User: Which surface of bacterial peptide deformylase does this nanobody cover?
Target: MANLPIIQPDNPILRKRAHKVTSFDAKFQKLIDDMVETLEKAPGVGLAAPQVAVSLRVFIARLPDDEQSKQEYGENAGVLFVFANPEFVKTSKSMVEGVEGCLSIPGWVGTVDRHEEVVIRGQDRHGKPIKMKAKGWLARVFQHEADHLDGRLYIDIAKDVWQPDDEEDQPADEMNAEKRPE
Starting nanobody: QVQLQESGGGLVQAGGSLRLSCAASGRTFGIVAMGWFRQAPGKEREFVATILTGIGKTYYTDSVKGRFTISRDNAKNTVYLQMNSLKPDDTAVYYCAASSLRGGPVNSPASYNYWGQGTQVTVSS

Predicted complex (target, then binder):
Amino acid sequence: MANLPIIQPDNPILRKRAHKVTSFDAKFQKLIDDMVETLEKAPGVGLAAPQVAVSLRVFIARLPDDEQSKQEYGENAGVLFVFANPEFVKTSKSMVEGVEGCLSIPGWVGTVDRHEEVVIRGQDRHGKPIKMKAKGWLARVFQHEADHLDGRLYIDIAKDVWQPDDEEDQPADEMNAEKRPE
Amino acid sequence: QVQLQESGGGLVQAGGSLRLSCAASGRTFGIVAMGWFRQAPGKEREFVATILTGIGKTYYTDSVKGRFTISRDNAKNTVYLQMNSLKPDDTAVYYCAASSLRGGPVNSPASYNYWGQGTQVTVSS
């Protein structure tokens, strides 16, 4: 198992449409294991294969399993989801705004509207068909990670983009206006 | 490693006002949102208001729009909830919350990973 380097937007792989997964062999299983290790060591809840320089249509997601997450997401809290070749079958009319970040765009966040609920289908890591309904944070993560498979970044659709405070001894109220990255 | 300290709760007559404060201390870098939730006896914790720390954008639950105002001190580590035209239905324990997480909806408790101990607000009729 290896911790994979996470690439940034200057790498053109992040802006390409990723290729369909057609083989669920041992090499693919190693990719999933490496992505899981990479996600566990990073401050995020989702990771798409293009972010680790692999142009395949697969992503992983895992929400926290703390008490608040268990209360809101039940059996889905702390569960590793793997979606190969994902498609959204339905999306709600309702949208919810949230603050998103991306492991490929370190130090930046933005406000993004996402569908509150989605129905997603695809294949698990062994190629078995799967379909589920997702809400809230889980739905947001699925939409965010699926965008990577089409070369889309959250900054393409964010309403606001900024750098949060990241220094402990920063002078009070000294905040520079931040430019949108890209 | 972020501590949140609420103050300003108490007993007030219907139609009155209160101002809640929440001071954040510890490792506050990376906080992107601070806000208020409330919990009445026997009910689930409910979103009240949040402010995005970097840009000052605010969000409110519908039942408090026009009555409550969330604001942030220019020092950026303290948020306030000005509560006007209080109603008995506003009676609850009010919790300050902060988030260093990415991706959660602003109105979801699971999106916030730091919580205060709460301050009681009681609105008498």
């Amino acid at each position: 198992m290896a911790n994979l380097p996470i690439i940034q937007p200057d790498n053109p792989i992040l802006r390409k449409r990723a290729h369909k997964v057609t083989s669920f062999d041992a090499k693919f299983q190693k990719l999933i294991d490496d992505m899981v290790e990479t996600l566990e060591k990073a401050p995020g809840v989702g990771l798409a294969a293009p972010q680790v320089a692999v142009s395949l249509r697969v992503f992983i997601a895992r929400l926290p399993d703390d008490e608040q997450s268990k209360q809101e997401y039940g059996e889905n809290a702390g569960v590793l989801f793997v979606f190969a070749n994902p498609e959204f079958v339905k999306t709600s009319k309702s949208m919810v705004e949230g603050v998103e970040g991306c492991l490929s765009i370190p130090g930046w966040v933005g406000t993004v509207d996402r569908h509150e609920e989605v129905v997603i289908r695809g294949q698990d890591r062994h190629g078995k068909p799967i379909k589920m309904k997702a809400k809230g944070w889980l739905a947001r993560v699925f939409q965010h990670e699926a965008d990577h498979l089409d070369g889309r970044l959250y900054i393409d659709i964010a309403k606001d983009v900024w750098q949060p405070d990241d220094e402990e001894d920063q002078p009070a109220d000294e905040m520079n206006a931040e430019k949108r990255p890209e | 490693q972020v501590q949140l300290q609420e103050s300003g709760g108490g007993l007030v007559q219907a139609g009155g006002s209160l101002r809640l404060s929440c001071a954040a201390s510890g490792r506050t870098f990376g906080i992107v949102a601070m806000g208020w939730f409330r919990q009445a006896p026997g009910k689930e914790r409910e979103f009240v208001a949040t402010i995005l720390t970097g840009i000052g954008k605010t969000y409110y639950t519908d039942s408090v729009k026009g009555r409550f105002t969330i604001s942030r001190d220019n020092a950026k580590n303290t948020v306030y909830l000005q509560m006007n035209s209080l109603k008995p239905d506003d009676t609850a324990v009010y919790y300050c919350a902060a988030s260093s997480l990415r991706g959660g909806p602003v109105n979801s408790p699971a999106s916030y990973n730091y919580w205060g101990q709460g301050t009681q607000v009681t609105v008498s009729s």

Model: It covers two exposed strands and the neighboring helices. Numbering runs sequentially along each chain, without an antibody scheme. All structures and outcomes here come from a prediction model, with no binding measured.

User: The nanobody's CDR3 residue P105 rests against target V96, G136 and W137. What does P105L do?

Model: It is predicted to bind better and is carried forward. Leucine keeps only the G136 contact, while the backbone hydrogen bond to target V99 passes from binder G103 to G104. The gain may reflect a loop adjustment more than leucine's own packing.

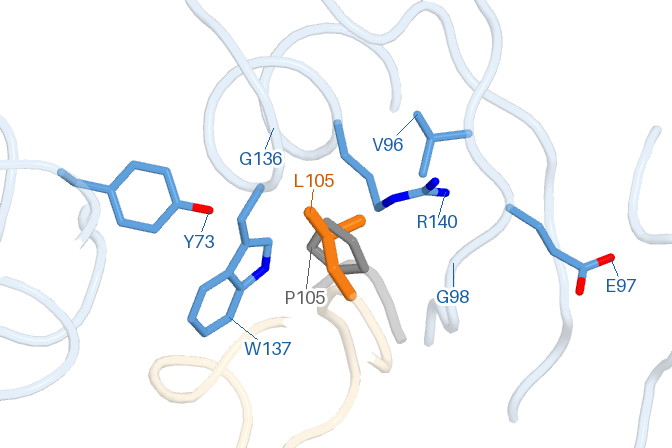
P105L near target V96, G136 and W137, with the old side chain gray, the new one orange and target residues blue. These views use one predicted model apiece and draw its polar contacts as dashes; the text follows the consensus of the predictions, so the two can differ.

User: In CDR2, L52 touches target V99 and W162, and K57 forms salt bridges with target E97 and D160, near K159. How about L52R+K57R?

Model: Predicted affinity decreases sharply, and the model finds no reliable binding arrangement. A charge on that hydrophobic patch could be responsible, but this pair cannot separate the mutations.

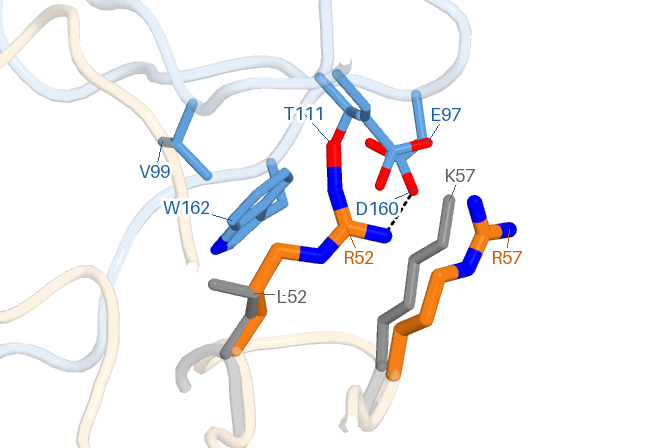
L52R+K57R with target E97, V99, D160 and W162.

User: And G54P, where the CDR2 glycine's backbone hydrogen-bonds to target D165?

Model: It underperforms the best design so far in silico. Proline lies against target W162 and P164 but loses the hydrogen bond. Its ring removes the backbone NH and may strain the turn.

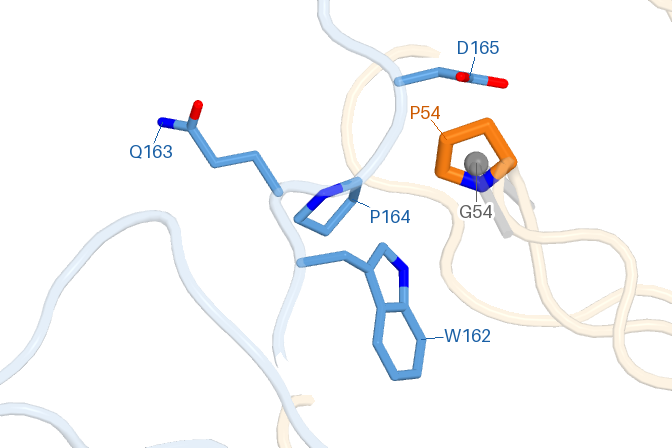
G54P beside target W162, P164 and D165.

User: CDR3's A110 touches target S69, E72 and W137, with a backbone hydrogen bond to E72. What about L52R+A110M, which also replaces the leucine on target V99 and W162?

Model: This variant is predicted to bind far worse, again without a trustworthy pose. L52R is common to both such variants, which casts suspicion on it and leaves A110M unresolved.

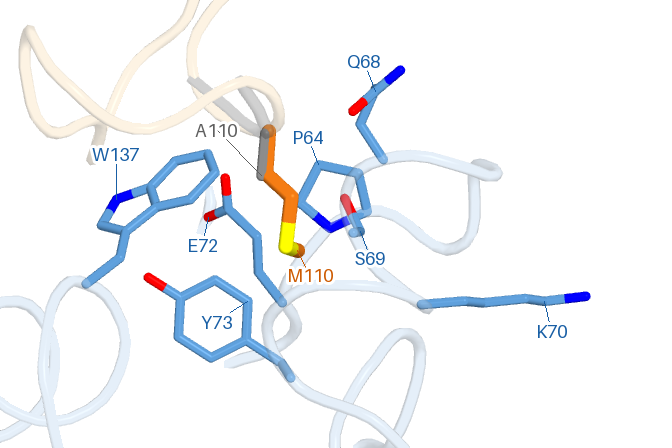
A110M overlaid on the earlier design's pose, with target Q68, S69, E72 and W137.

User: What about K57R alone, at the lysine paired with target E97 and D160?

Model: It is predicted to be deleterious. Arginine keeps both salt bridges and stays near the like-charged target K159, so the contacts do not explain the loss.

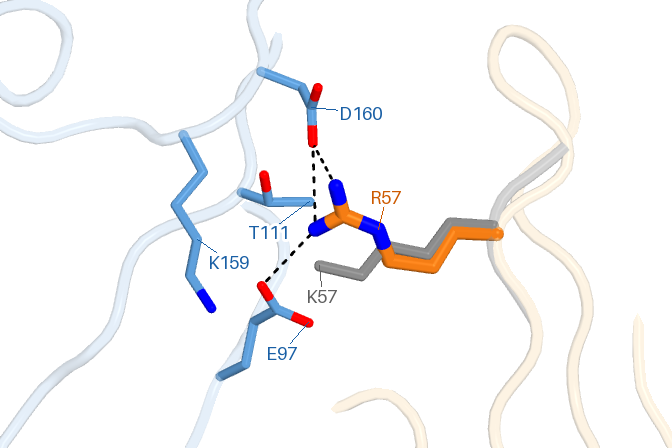
K57R with target E97, K159 and D160.

User: CDR1's F29 now touches target D166 and Q170, while CDR3's G103 only grazes target V99, E100, G101 and W137. How does F29S+G103M fare?

Model: It is predicted to be roughly neutral, so P105L alone remains the best design so far. Serine just brushes target D165, while methionine reaches target V45, E100, R140 and H144 and hydrogen-bonds to W137 through its backbone. Packing gained at one site may offset packing lost at the other.

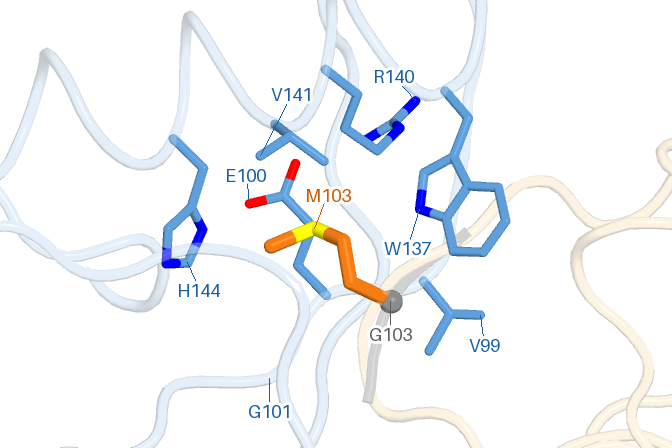
G103M among target E100, W137, R140 and H144.

User: F29S+P109A replaces that phenylalanine on target D166 and Q170, plus the CDR3 proline on target Q68. What happens?

Model: Predicted affinity decreases. Serine still touches D166 and alanine still touches Q68. Smaller side chains or a looser CDR3 might be the cost, but neither mutation is isolated.

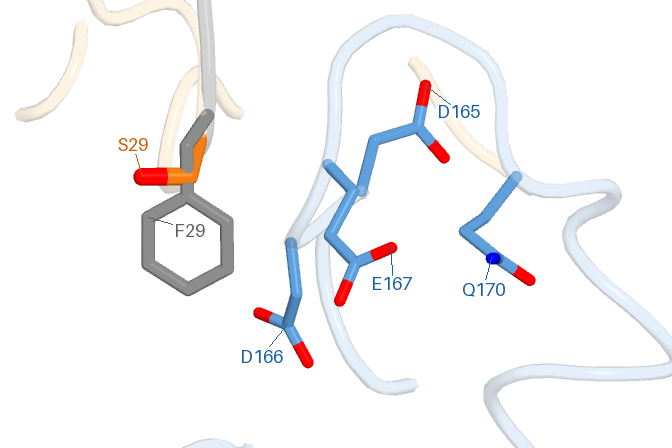
F29S near target D165, D166 and Q170.

User: And F29S+I55T, changing the same phenylalanine and the CDR2 isoleucine lying on target D160 and W162?

Model: It underperforms badly in silico. Serine hardly reaches the target. Threonine keeps isoleucine's partners, but binder L52 and T53 lose their contacts with target W162, and framework R72 loses its salt bridge to target D165. A smaller, more polar residue at 55 may unsettle CDR2, although F29S could contribute.

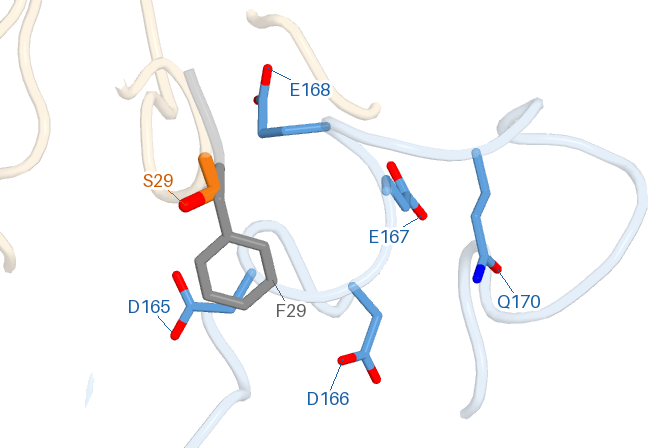
F29S with target D165, D166, E168 and Q170.

User: What about G103M+A110M, at the glycine skimming target V99, E100, G101 and W137 and the alanine on target S69, E72 and W137?

Model: The pair is predicted to bind better and joins P105L in the best design so far. M103 settles among target V45, E100, W137, R140, V141 and H144. M110 spreads across target P64, Q68, S69, E72, Y73 and W137. Long, flexible, nonpolar side chains plausibly fill space the small residues leave empty, though the credit belongs to the pair.

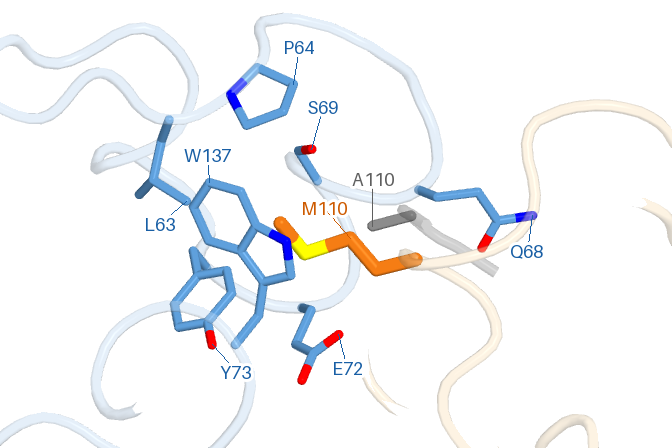
A110M among target P64, Q68, S69, E72, Y73 and W137.

User: Binder G54 now only brushes target W162. CDR3's R102 touches target V109 and makes a backbone hydrogen bond with target G101. What does G54F+R102L do?

Model: Predicted affinity decreases steeply. Phenylalanine meets target W162, E168, D169 and Q170, while leucine keeps the backbone bond but trades V109 for target P43. Despite the added contacts, the turn may need glycine's flexibility, or position 102 arginine's reach.

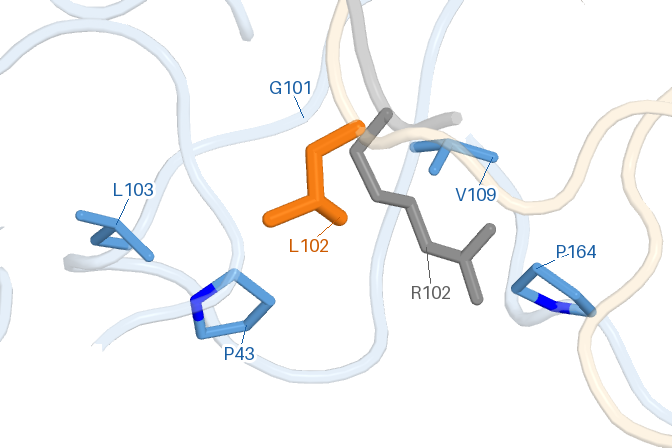
R102L near target P43, G101 and V109.

User: CDR1's G30 shares a backbone hydrogen bond with target D165, and binder I55 sits on target D160 and W162. How about G30W+I55W?

Model: The combination is predicted to be strongly deleterious. W30 touches target G107 and D166 but lacks the backbone bond. W55 keeps isoleucine's partners, yet binder K57 loses its salt bridge to D160. The bulky rings may crowd the loops.

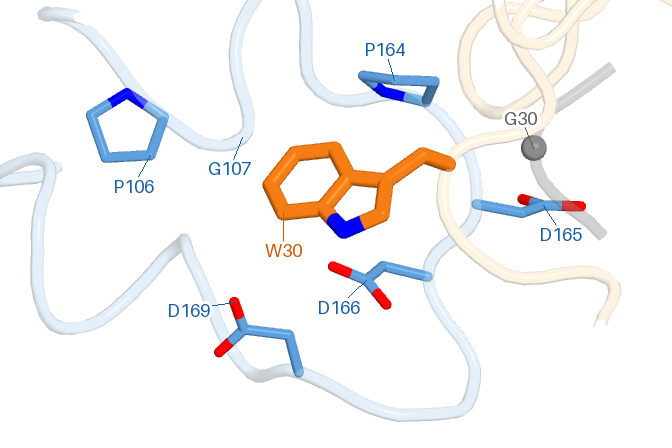
G30W beside target G107, D165 and D166.

User: V32I+M103V changes the CDR1 valine on target V109 and P164, and the methionine reaching target V45, V141 and H144 among others. What follows?

Model: It is predicted to bind much worse. Isoleucine adds target V99, but V103 keeps only its packing on target E100 and R140 and the backbone bond to W137. Valine is probably too short for this recess, though V32I may share the blame.

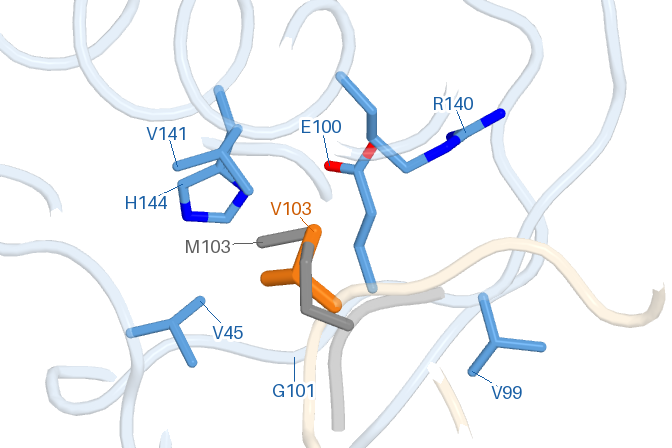
M103V with target V45, E100, R140, V141 and H144.

User: Binder R102 touches target V109 and bonds to G101, and binder G104 bonds to target V99, both bonds being backbone to backbone. What about R102K+G104Y?

Model: This variant underperforms by a wide margin in silico. Both bonds survive and tyrosine leans on target V99 and W137, but lysine loses V109, and binder M103 loses target V141. A ring at 104 may displace the methionine, or lysine may substitute poorly for arginine.

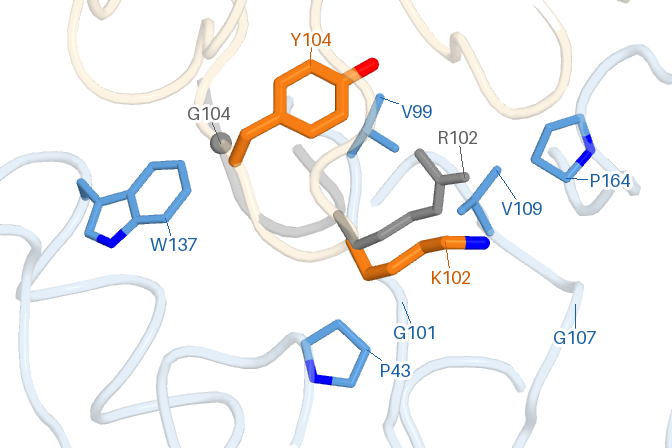
R102K+G104Y with target V99, G101, V109 and W137.

User: And G104D alone, at that glycine bonded to target V99?

Model: Predicted affinity decreases greatly. The backbone bond persists, but binder L105 loses target V96. Together with the tyrosine variant, this suggests little tolerance for a side chain here, and aspartate also brings negative charge to an acidic strand.

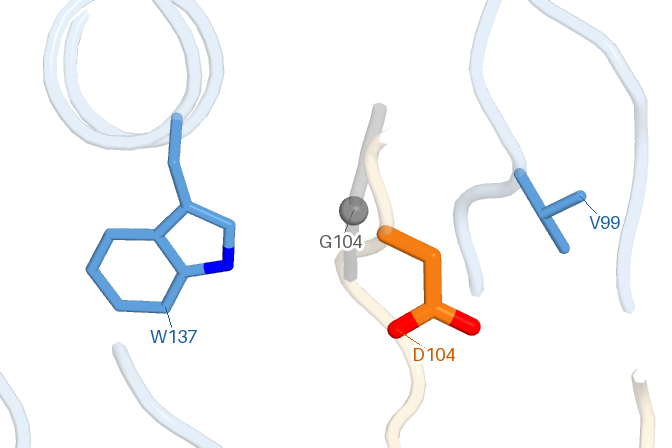
G104D beside target V99 and W137.

User: Binder F29 now touches target D166, and binder L105 touches target V96, G136 and W137. What does F29S+L105P do?

Model: It outperforms the best design so far in silico and replaces it. Serine only skims target D165, the restored proline rests on W137, and binder P109 regains target Q68. The contacts offer no clear explanation. Proline may suit the loop once both methionines are present, but its effect cannot be separated from serine's.

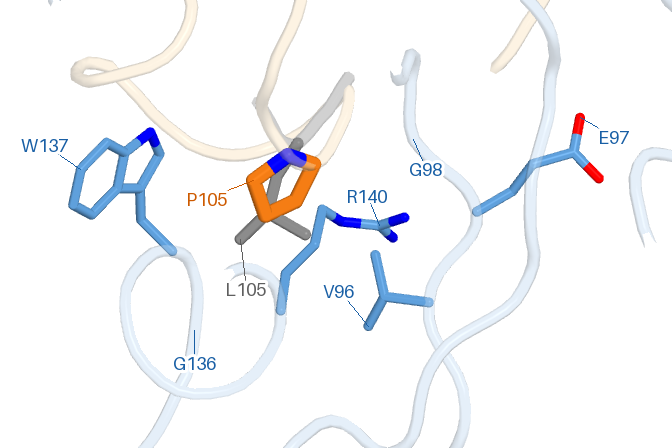
L105P near target V96, G136 and W137.

User: Which design is best overall?

Model: That one, predicted to bind far better than the start, with a confidently modelled interface. It carries F29S+G103M+A110M, and position 105 is proline again.
Final nanobody: QVQLQESGGGLVQAGGSLRLSCAASGRTSGIVAMGWFRQAPGKEREFVATILTGIGKTYYTDSVKGRFTISRDNAKNTVYLQMNSLKPDDTAVYYCAASSLRMGPVNSPMSYNYWGQGTQVTVSS

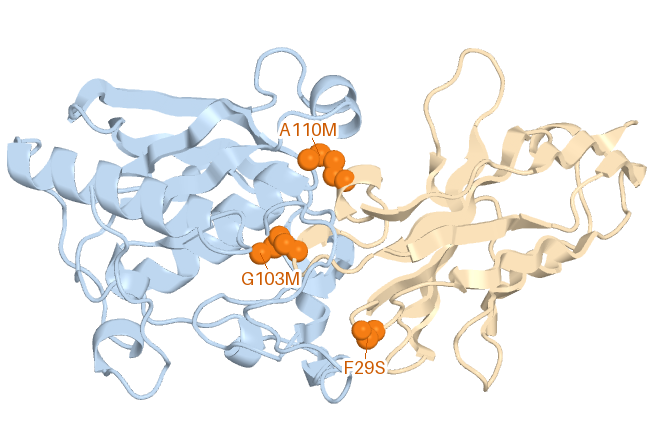
The whole final complex, with the target pale blue, the binder pale orange and side chains that differ from the start as orange spheres.

User: What does this target want from a binder?

Model: The predictions favor a CDR3 whose backbone pairs with target G101, V99 and E97 through binder R102, G104 and V106. They favor long nonpolar side chains at binder 103 and 110, with one methionine reaching target V45, V141 and H144 and the other covering Y73 and W137. In CDR2, they favor aliphatic L52 and I55 against target W162, and lysine at 57 between target E97 and D160. Preferences at binder 29 and 105 appear to depend on the accompanying mutations.

Single mutations argue against proline at 54, arginine at 57 and aspartate at 104. Less directly, paired mutations argue against charge at 52, threonine or tryptophan at 55, valine at 103, replacing R102, and large rings in place of the glycines at 30, 54 and 104.